# Reading an antibody interface on a Haloarcula CARDB protein

The target is a CARDB domain-containing protein from Haloarcula, possibly just one domain of it. The site is a set of strands bearing hydrophobic and polar side chains, bordered by loops rich in aspartate.

Target sequence: MQLTNTGSTTQEFEFTVTVDRETVYEETHTVAADEDGATVELDDALPDRQGTITIATTIAGTDISEETTFDDDNCYDVIVEYTGDNVVHWQSGSSDCDAFQ

Starting antibody Fv: VH: QVQLVESGGGVVQPGRSLRLSCAASGFTLRYYRMHWVRQAPGKGLEWVALIFLGSGYKYYSDSVKGRFTISRDNSKNTLYLQLKSLRPDDTAVYYCVGERFGSSRQLLQHWGQGTLVTVSS VL: DIQMTQSPSSLSASIGDRVTITCRASRHINNNLNWYQHKPGRAPKLLIYEASKLYAGVPSRFSGSGSGTDFTFTISSLQPEDFATYYCQQSFSWISAFGGGTKVDIK

All structures and effects on binding described here are computed, not measured. Binder residues carry H: or L: for the heavy or light chain, and target residues have no prefix. Numbering is sequential along each chain. Each step makes one change to the running best, initially the starting Fv, and only favored changes are carried forward.

## The light-chain loops and the surface around W90

Step 1, L:N30S, makes no real difference to the calculation. In CDR-L1, the asparagine hydrogen-bonds to D72, N74 and Y76, while the shorter serine reaches only D72. The missing bonds apparently add little, perhaps because water can replace them.

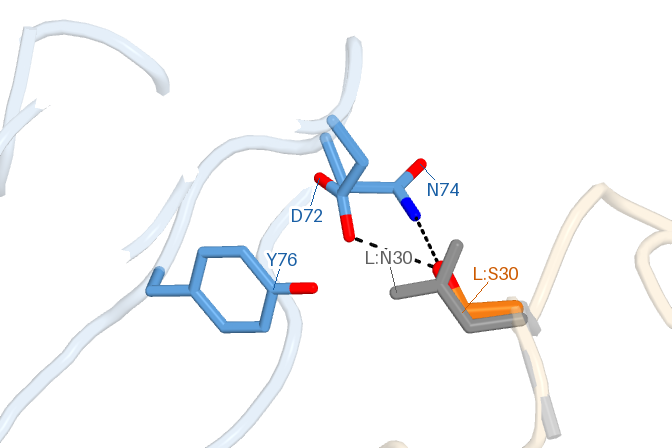
L:N30S beside D72, N74 and Y76, with the old side chain in gray, the new one in orange and target residues in blue. Throughout, dashed lines are the polar contacts of just the one model drawn; the text goes by what most predictions agree on, which may be fewer bonds.

Step 2, H:L53I, is disfavored by the calculation. Both isomers rest against E81 and W90 from CDR-H2, although a hydrogen bond between L:R27 and N74 disappears elsewhere. The local contacts do not explain the result. Possibly isoleucine, which branches closer to the backbone, fits this loop less comfortably.

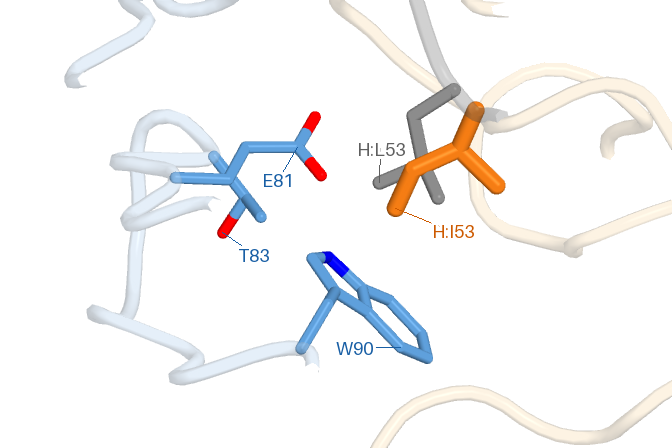
H:L53I with target residues E81, T83 and W90.

Step 3 is L:W94L, and the calculation strongly disfavors it. This CDR-L3 tryptophan lies across D77, I79, W90, Q91 and S92, hydrogen-bonds to the Q91 backbone, and bonds to S92 through its own backbone. With leucine, the model cannot place the binder reliably. Leucine has neither the broad indole ring nor its NH donor, so hydrophobicity alone seems insufficient.

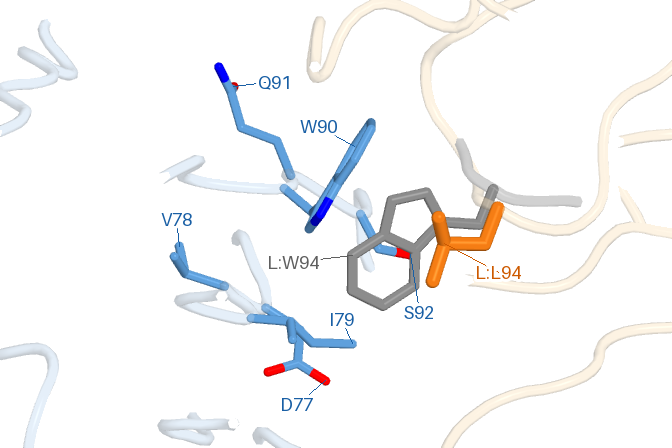
L:W94L among target residues D77, I79, W90, Q91 and S92.

## CDR-H3 and the CDR-H2 edge near Q2

The calculation favors step 4, H:G102D, which enters the running best. Neither residue makes a lasting target contact from this CDR-H3 position, so contacts offer no explanation. Aspartate allows fewer backbone conformations than glycine and might steady the loop.

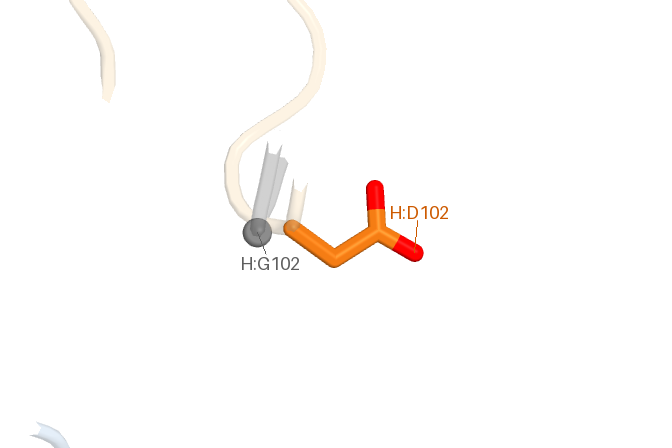
H:G102D, with no target residue close enough to be drawn.

Step 5, H:Y57R, comes out about level with the running best. At this point the CDR-H2 tyrosine hydrogen-bonds to T39 and leans on I79. Arginine touches Q2 and I79 and forms salt bridges with E41 and D77, while L:R27 gains a hydrogen bond to S95. The charges match well, but the cost of desolvating them and ordering a long side chain may cancel the benefit.

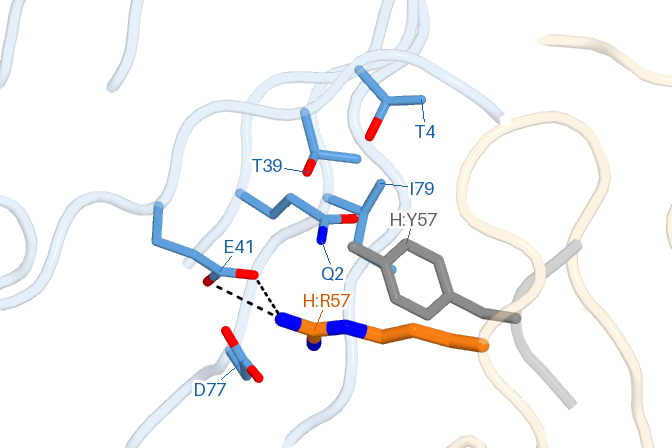
H:Y57R near target residues Q2, T39, E41, D77 and I79.

H:Y57S, in step 6, is neither favored nor disfavored. Serine gives up the T39 bond and the I79 contact and hydrogen-bonds to Q2 instead. That so small a residue can stand in suggests the aromatic ring is dispensable.

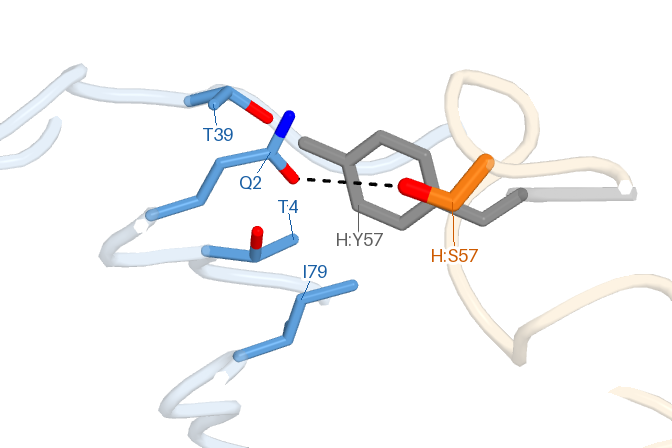
H:Y57S alongside target residues Q2, T39 and I79.

Step 7 makes H:S104T, and the calculation is essentially indifferent. The CDR-H3 serine only grazes H89 and W90, and threonine just brushes H89. The added methyl group probably finds little to bury itself against.

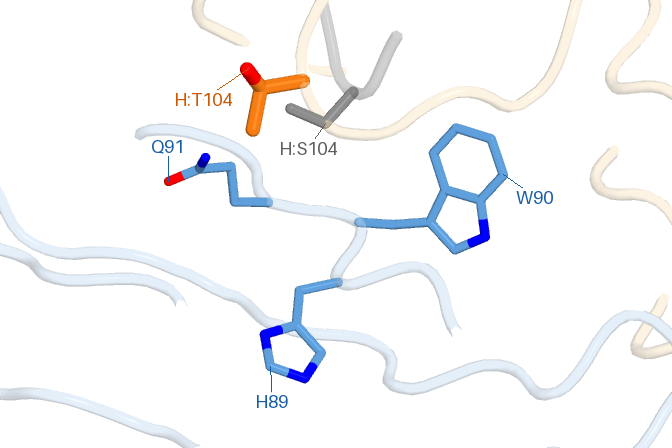
H:S104T with target residues H89, W90 and Q91.

Step 8, H:Y57N, is favored by the calculation and joins H:G102D in the running best. Asparagine trades tyrosine's T39 bond for one to Q2 while staying against I79, and H:L53 gains contact with T83. On this background, serine makes the Q2 bond without reaching I79, whereas tyrosine and arginine reach I79 without that bond. Asparagine may have the size and polarity to do both.

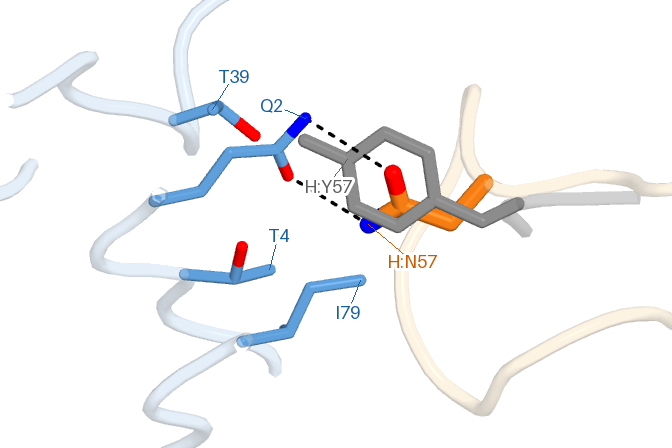
H:Y57N facing target residues Q2, T39 and I79.

## The heavy chain around E81 and T83

In step 9, the calculation disfavors H:L53Q. Leucine now sits against E81 and T83. Glutamine stays against E81 and adds a hydrogen bond to it, but loses T83. Since isoleucine also falls short, the position seems to prefer leucine's particular shape as well as its nonpolar surface.

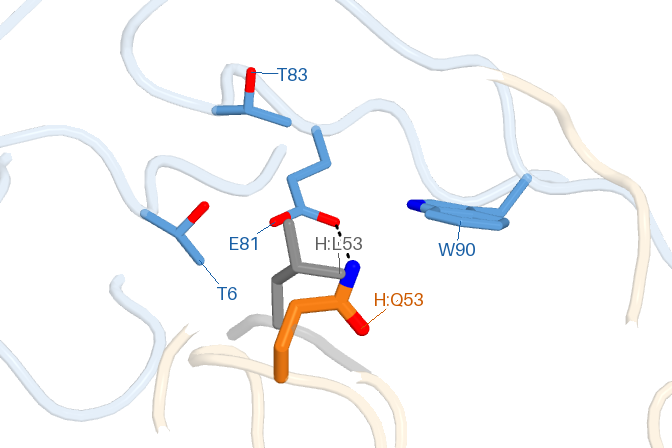
H:L53Q amid target residues T6, E81, T83 and W90.

Step 10, H:R30E, is heavily disfavored. From CDR-H1, arginine hydrogen-bonds to the backbone of T6 and T83, whereas glutamate merely skims T6. A carboxylate cannot donate to backbone carbonyls, and it brings negative charge toward an already acidic surface. Either effect could contribute, and this change does not separate them.

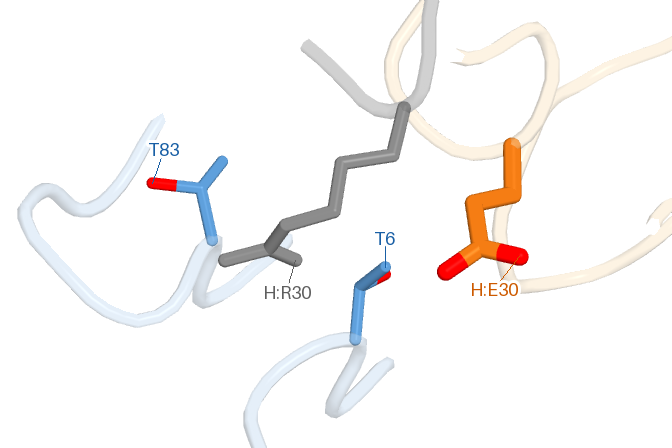
H:R30E next to target residues T6 and T83.

## CDR-L3 and CDR-H1 along the W90 to G93 strand

L:F92P is step 11, and the calculation disfavors it by a wide margin. The CDR-L3 phenylalanine nestles against N74, Y76 and G93 and shares a backbone hydrogen bond with G93. With proline the binder shifts, and this position meets W90 instead. Proline lacks an amide hydrogen and constrains the backbone, which plausibly breaks the G93 pairing.

In the shifted pose, H:R33 forms a salt bridge with E81, the H:D102 backbone bonds to N86, and H:S103 touches D85. These gains apparently cannot offset the disruption, which also separates H:R30 from T6, H:L53 from T83 and H:N57 from I79.

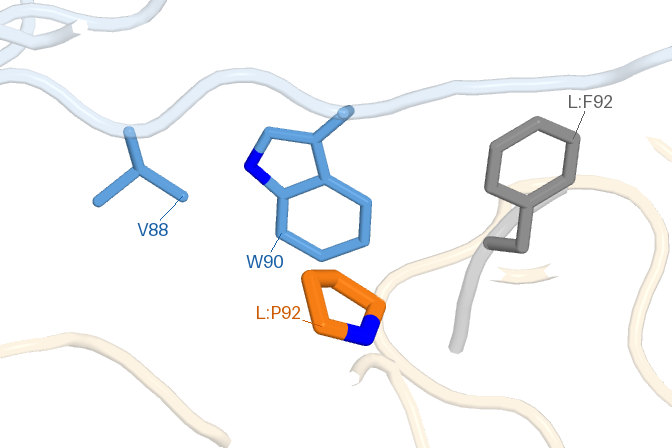
L:F92P near target residues V88 and W90, with the old binder laid onto the new pose.

Step 12, H:R33K, is disfavored by the calculation. Both side chains lie against W90 from CDR-H1, but with lysine H:L53 loses its T83 contact. Charge is conserved, so shape is the likelier cause: arginine's flat guanidinium group may suit the indole better than lysine's compact amine.

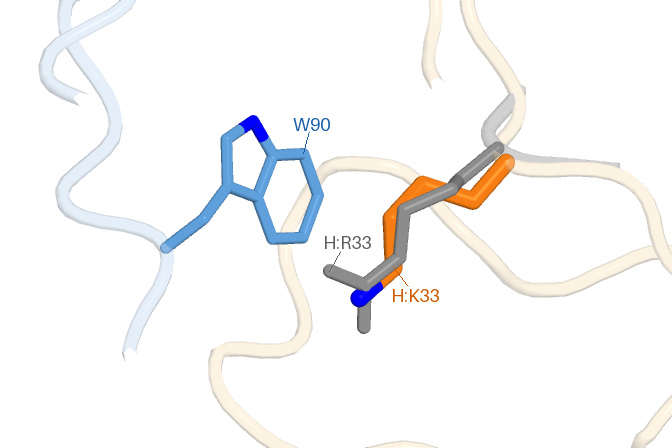
H:R33K beside target residue W90.

Step 13 brings L:S93D, which is roughly neutral in the calculation. The CDR-L3 serine has only glancing contact with S92 and G93, while aspartate hydrogen-bonds to S92. That bond may do no more than repay the cost of bringing a carboxylate to the interface, and serine stays.

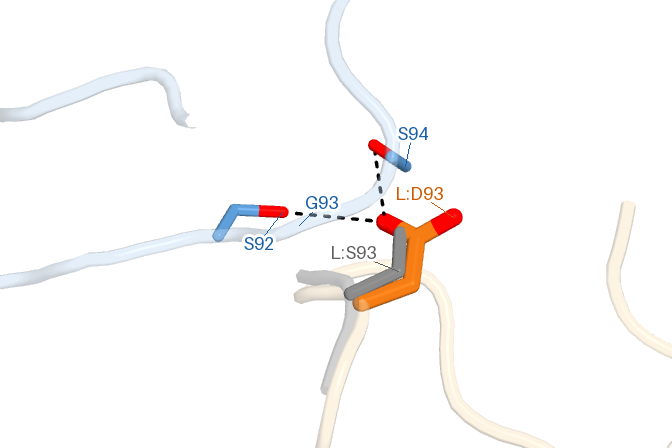
L:S93D with target residues S92, G93 and S94.

Step 14, L:F92L, is favored and becomes part of the running best. Leucine keeps phenylalanine's contacts with N74, Y76 and G93, including the backbone bond that proline loses. Elsewhere, H:Y31 meets T83, H:F52 meets E81, and the H:L53 backbone bonds to E81. Hydrogen bonds from L:R27 to N74 and from L:W94 to the Q91 backbone drop out. One reading is that the smaller side chain preserves the local fit while letting the heavy chain settle more closely.

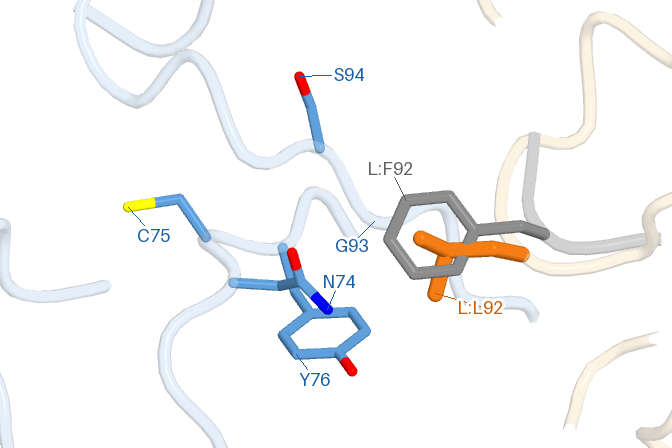
L:F92L against target residues N74, Y76 and G93.

## The acidic loops at the rim

The calculation disfavors step 15, H:G56R. The CDR-H2 glycine hardly reaches D36. Arginine forms a salt bridge with D34, lies along D36 and G37, and hydrogen-bonds to the backbone of each, while L:W94 regains its Q91 bond. However, E81 loses its contact with H:F52 and its bonds to the H:L53 and H:G54 backbones. Replacing glycine probably reshapes the loop or draws it away from a more valuable interaction.

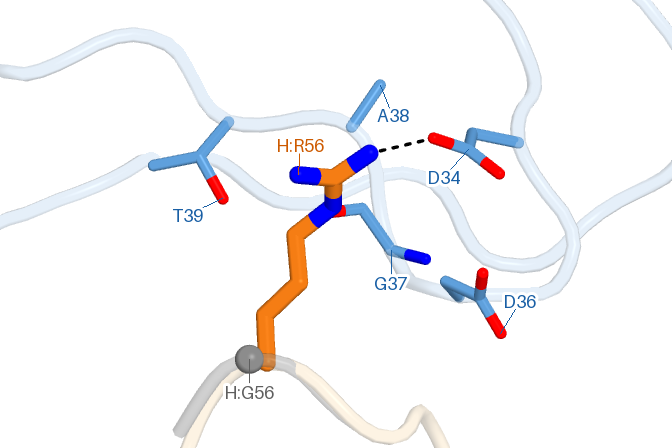
H:G56R by target residues D34, D36 and G37.

With step 16, L:R27T, the computed result stays about the same. By now the CDR-L1 arginine has only faint contact with S94, S95 and D96, and threonine replaces this with a hydrogen bond to S95. The position looks peripheral and tolerant, and the running best keeps arginine.

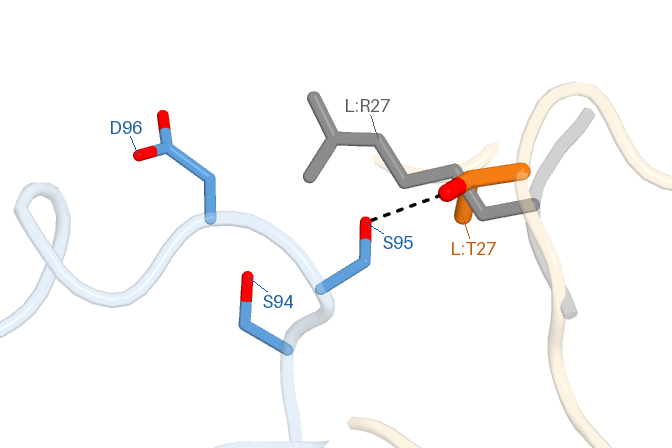
L:R27T near target residues S94, S95 and D96.

Step 17, H:Y31R, is disfavored by the calculation. The CDR-H1 tyrosine covers T83 and hydrogen-bonds to D85. Arginine makes a salt bridge with D85 but leaves T83. In the light chain, L:R27 gains a salt bridge with D96 and L:W94 recovers its Q91 bond, while L:S93 loses the bond it now makes to S92. A ring that supplies both packing and a hydroxyl seems more useful here than a charge pair.

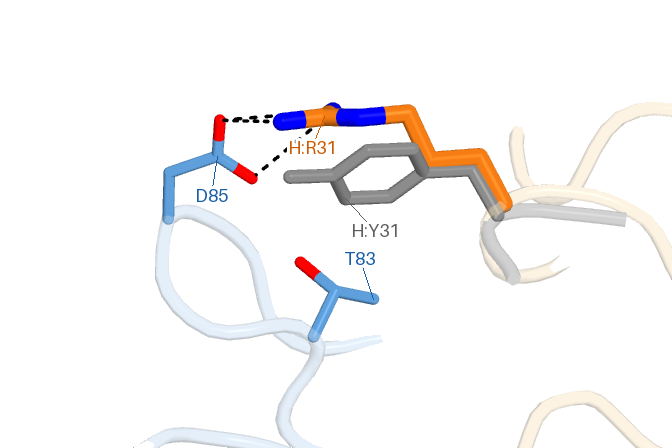
H:Y31R with target residues T83 and D85.

## The whole interface

The overall best design carries H:Y57N/H:G102D/L:F92L. The calculation strongly favors it over the starting Fv and predicts its interface with confidence.

Final sequence: VH: QVQLVESGGGVVQPGRSLRLSCAASGFTLRYYRMHWVRQAPGKGLEWVALIFLGSGNKYYSDSVKGRFTISRDNSKNTLYLQLKSLRPDDTAVYYCVGERFDSSRQLLQHWGQGTLVTVSS VL: DIQMTQSPSSLSASIGDRVTITCRASRHINNNLNWYQHKPGRAPKLLIYEASKLYAGVPSRFSGSGSGTDFTFTISSLQPEDFATYYCQQSLSWISAFGGGTKVDIK

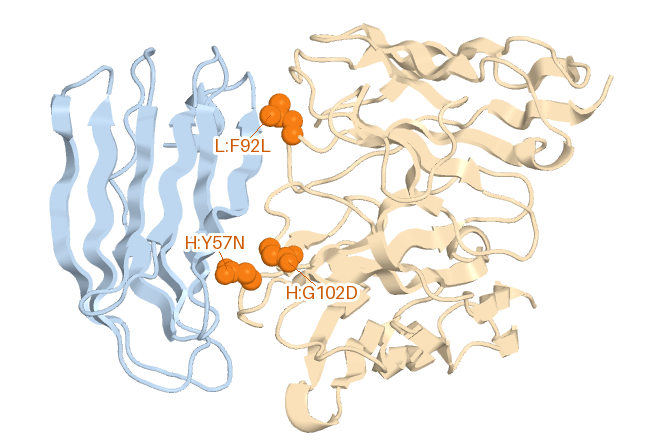
The final complex, with the target in pale blue, the binder in pale orange and the side chains of H:Y57N/H:G102D/L:F92L as orange spheres.

The predictions favor a binder that covers the target's I79 and W90 with broad side chains. Tryptophan is strongly preferred to leucine at L:94, and arginine is preferred to lysine at H:33. H:F52, H:E99 and H:F101 also surround W90, though no step tests them.

On the light-chain side, they favor leucine at L:92, with its backbone able to pair with G93. On the heavy-chain side, they favor arginine at H:30 to bond with the T6 and T83 backbones, tyrosine at H:31 over T83, leucine at H:53 against E81, and glycine at H:56. A compact amide at H:57 spans Q2 and I79, and aspartate at H:102 helps without any steady contact. L:27, L:30, L:93 and H:104 tolerate the alternatives tried.

By these predictions, avoid proline at L:92, glutamate at H:30, and isoleucine or glutamine at H:53. Be wary, too, of adding arginine simply because the target is acidic. At H:31, H:56 and H:57 it forms salt bridges without improving the design, so the predictions favor close fit and intact backbone hydrogen bonds over extra charge pairs.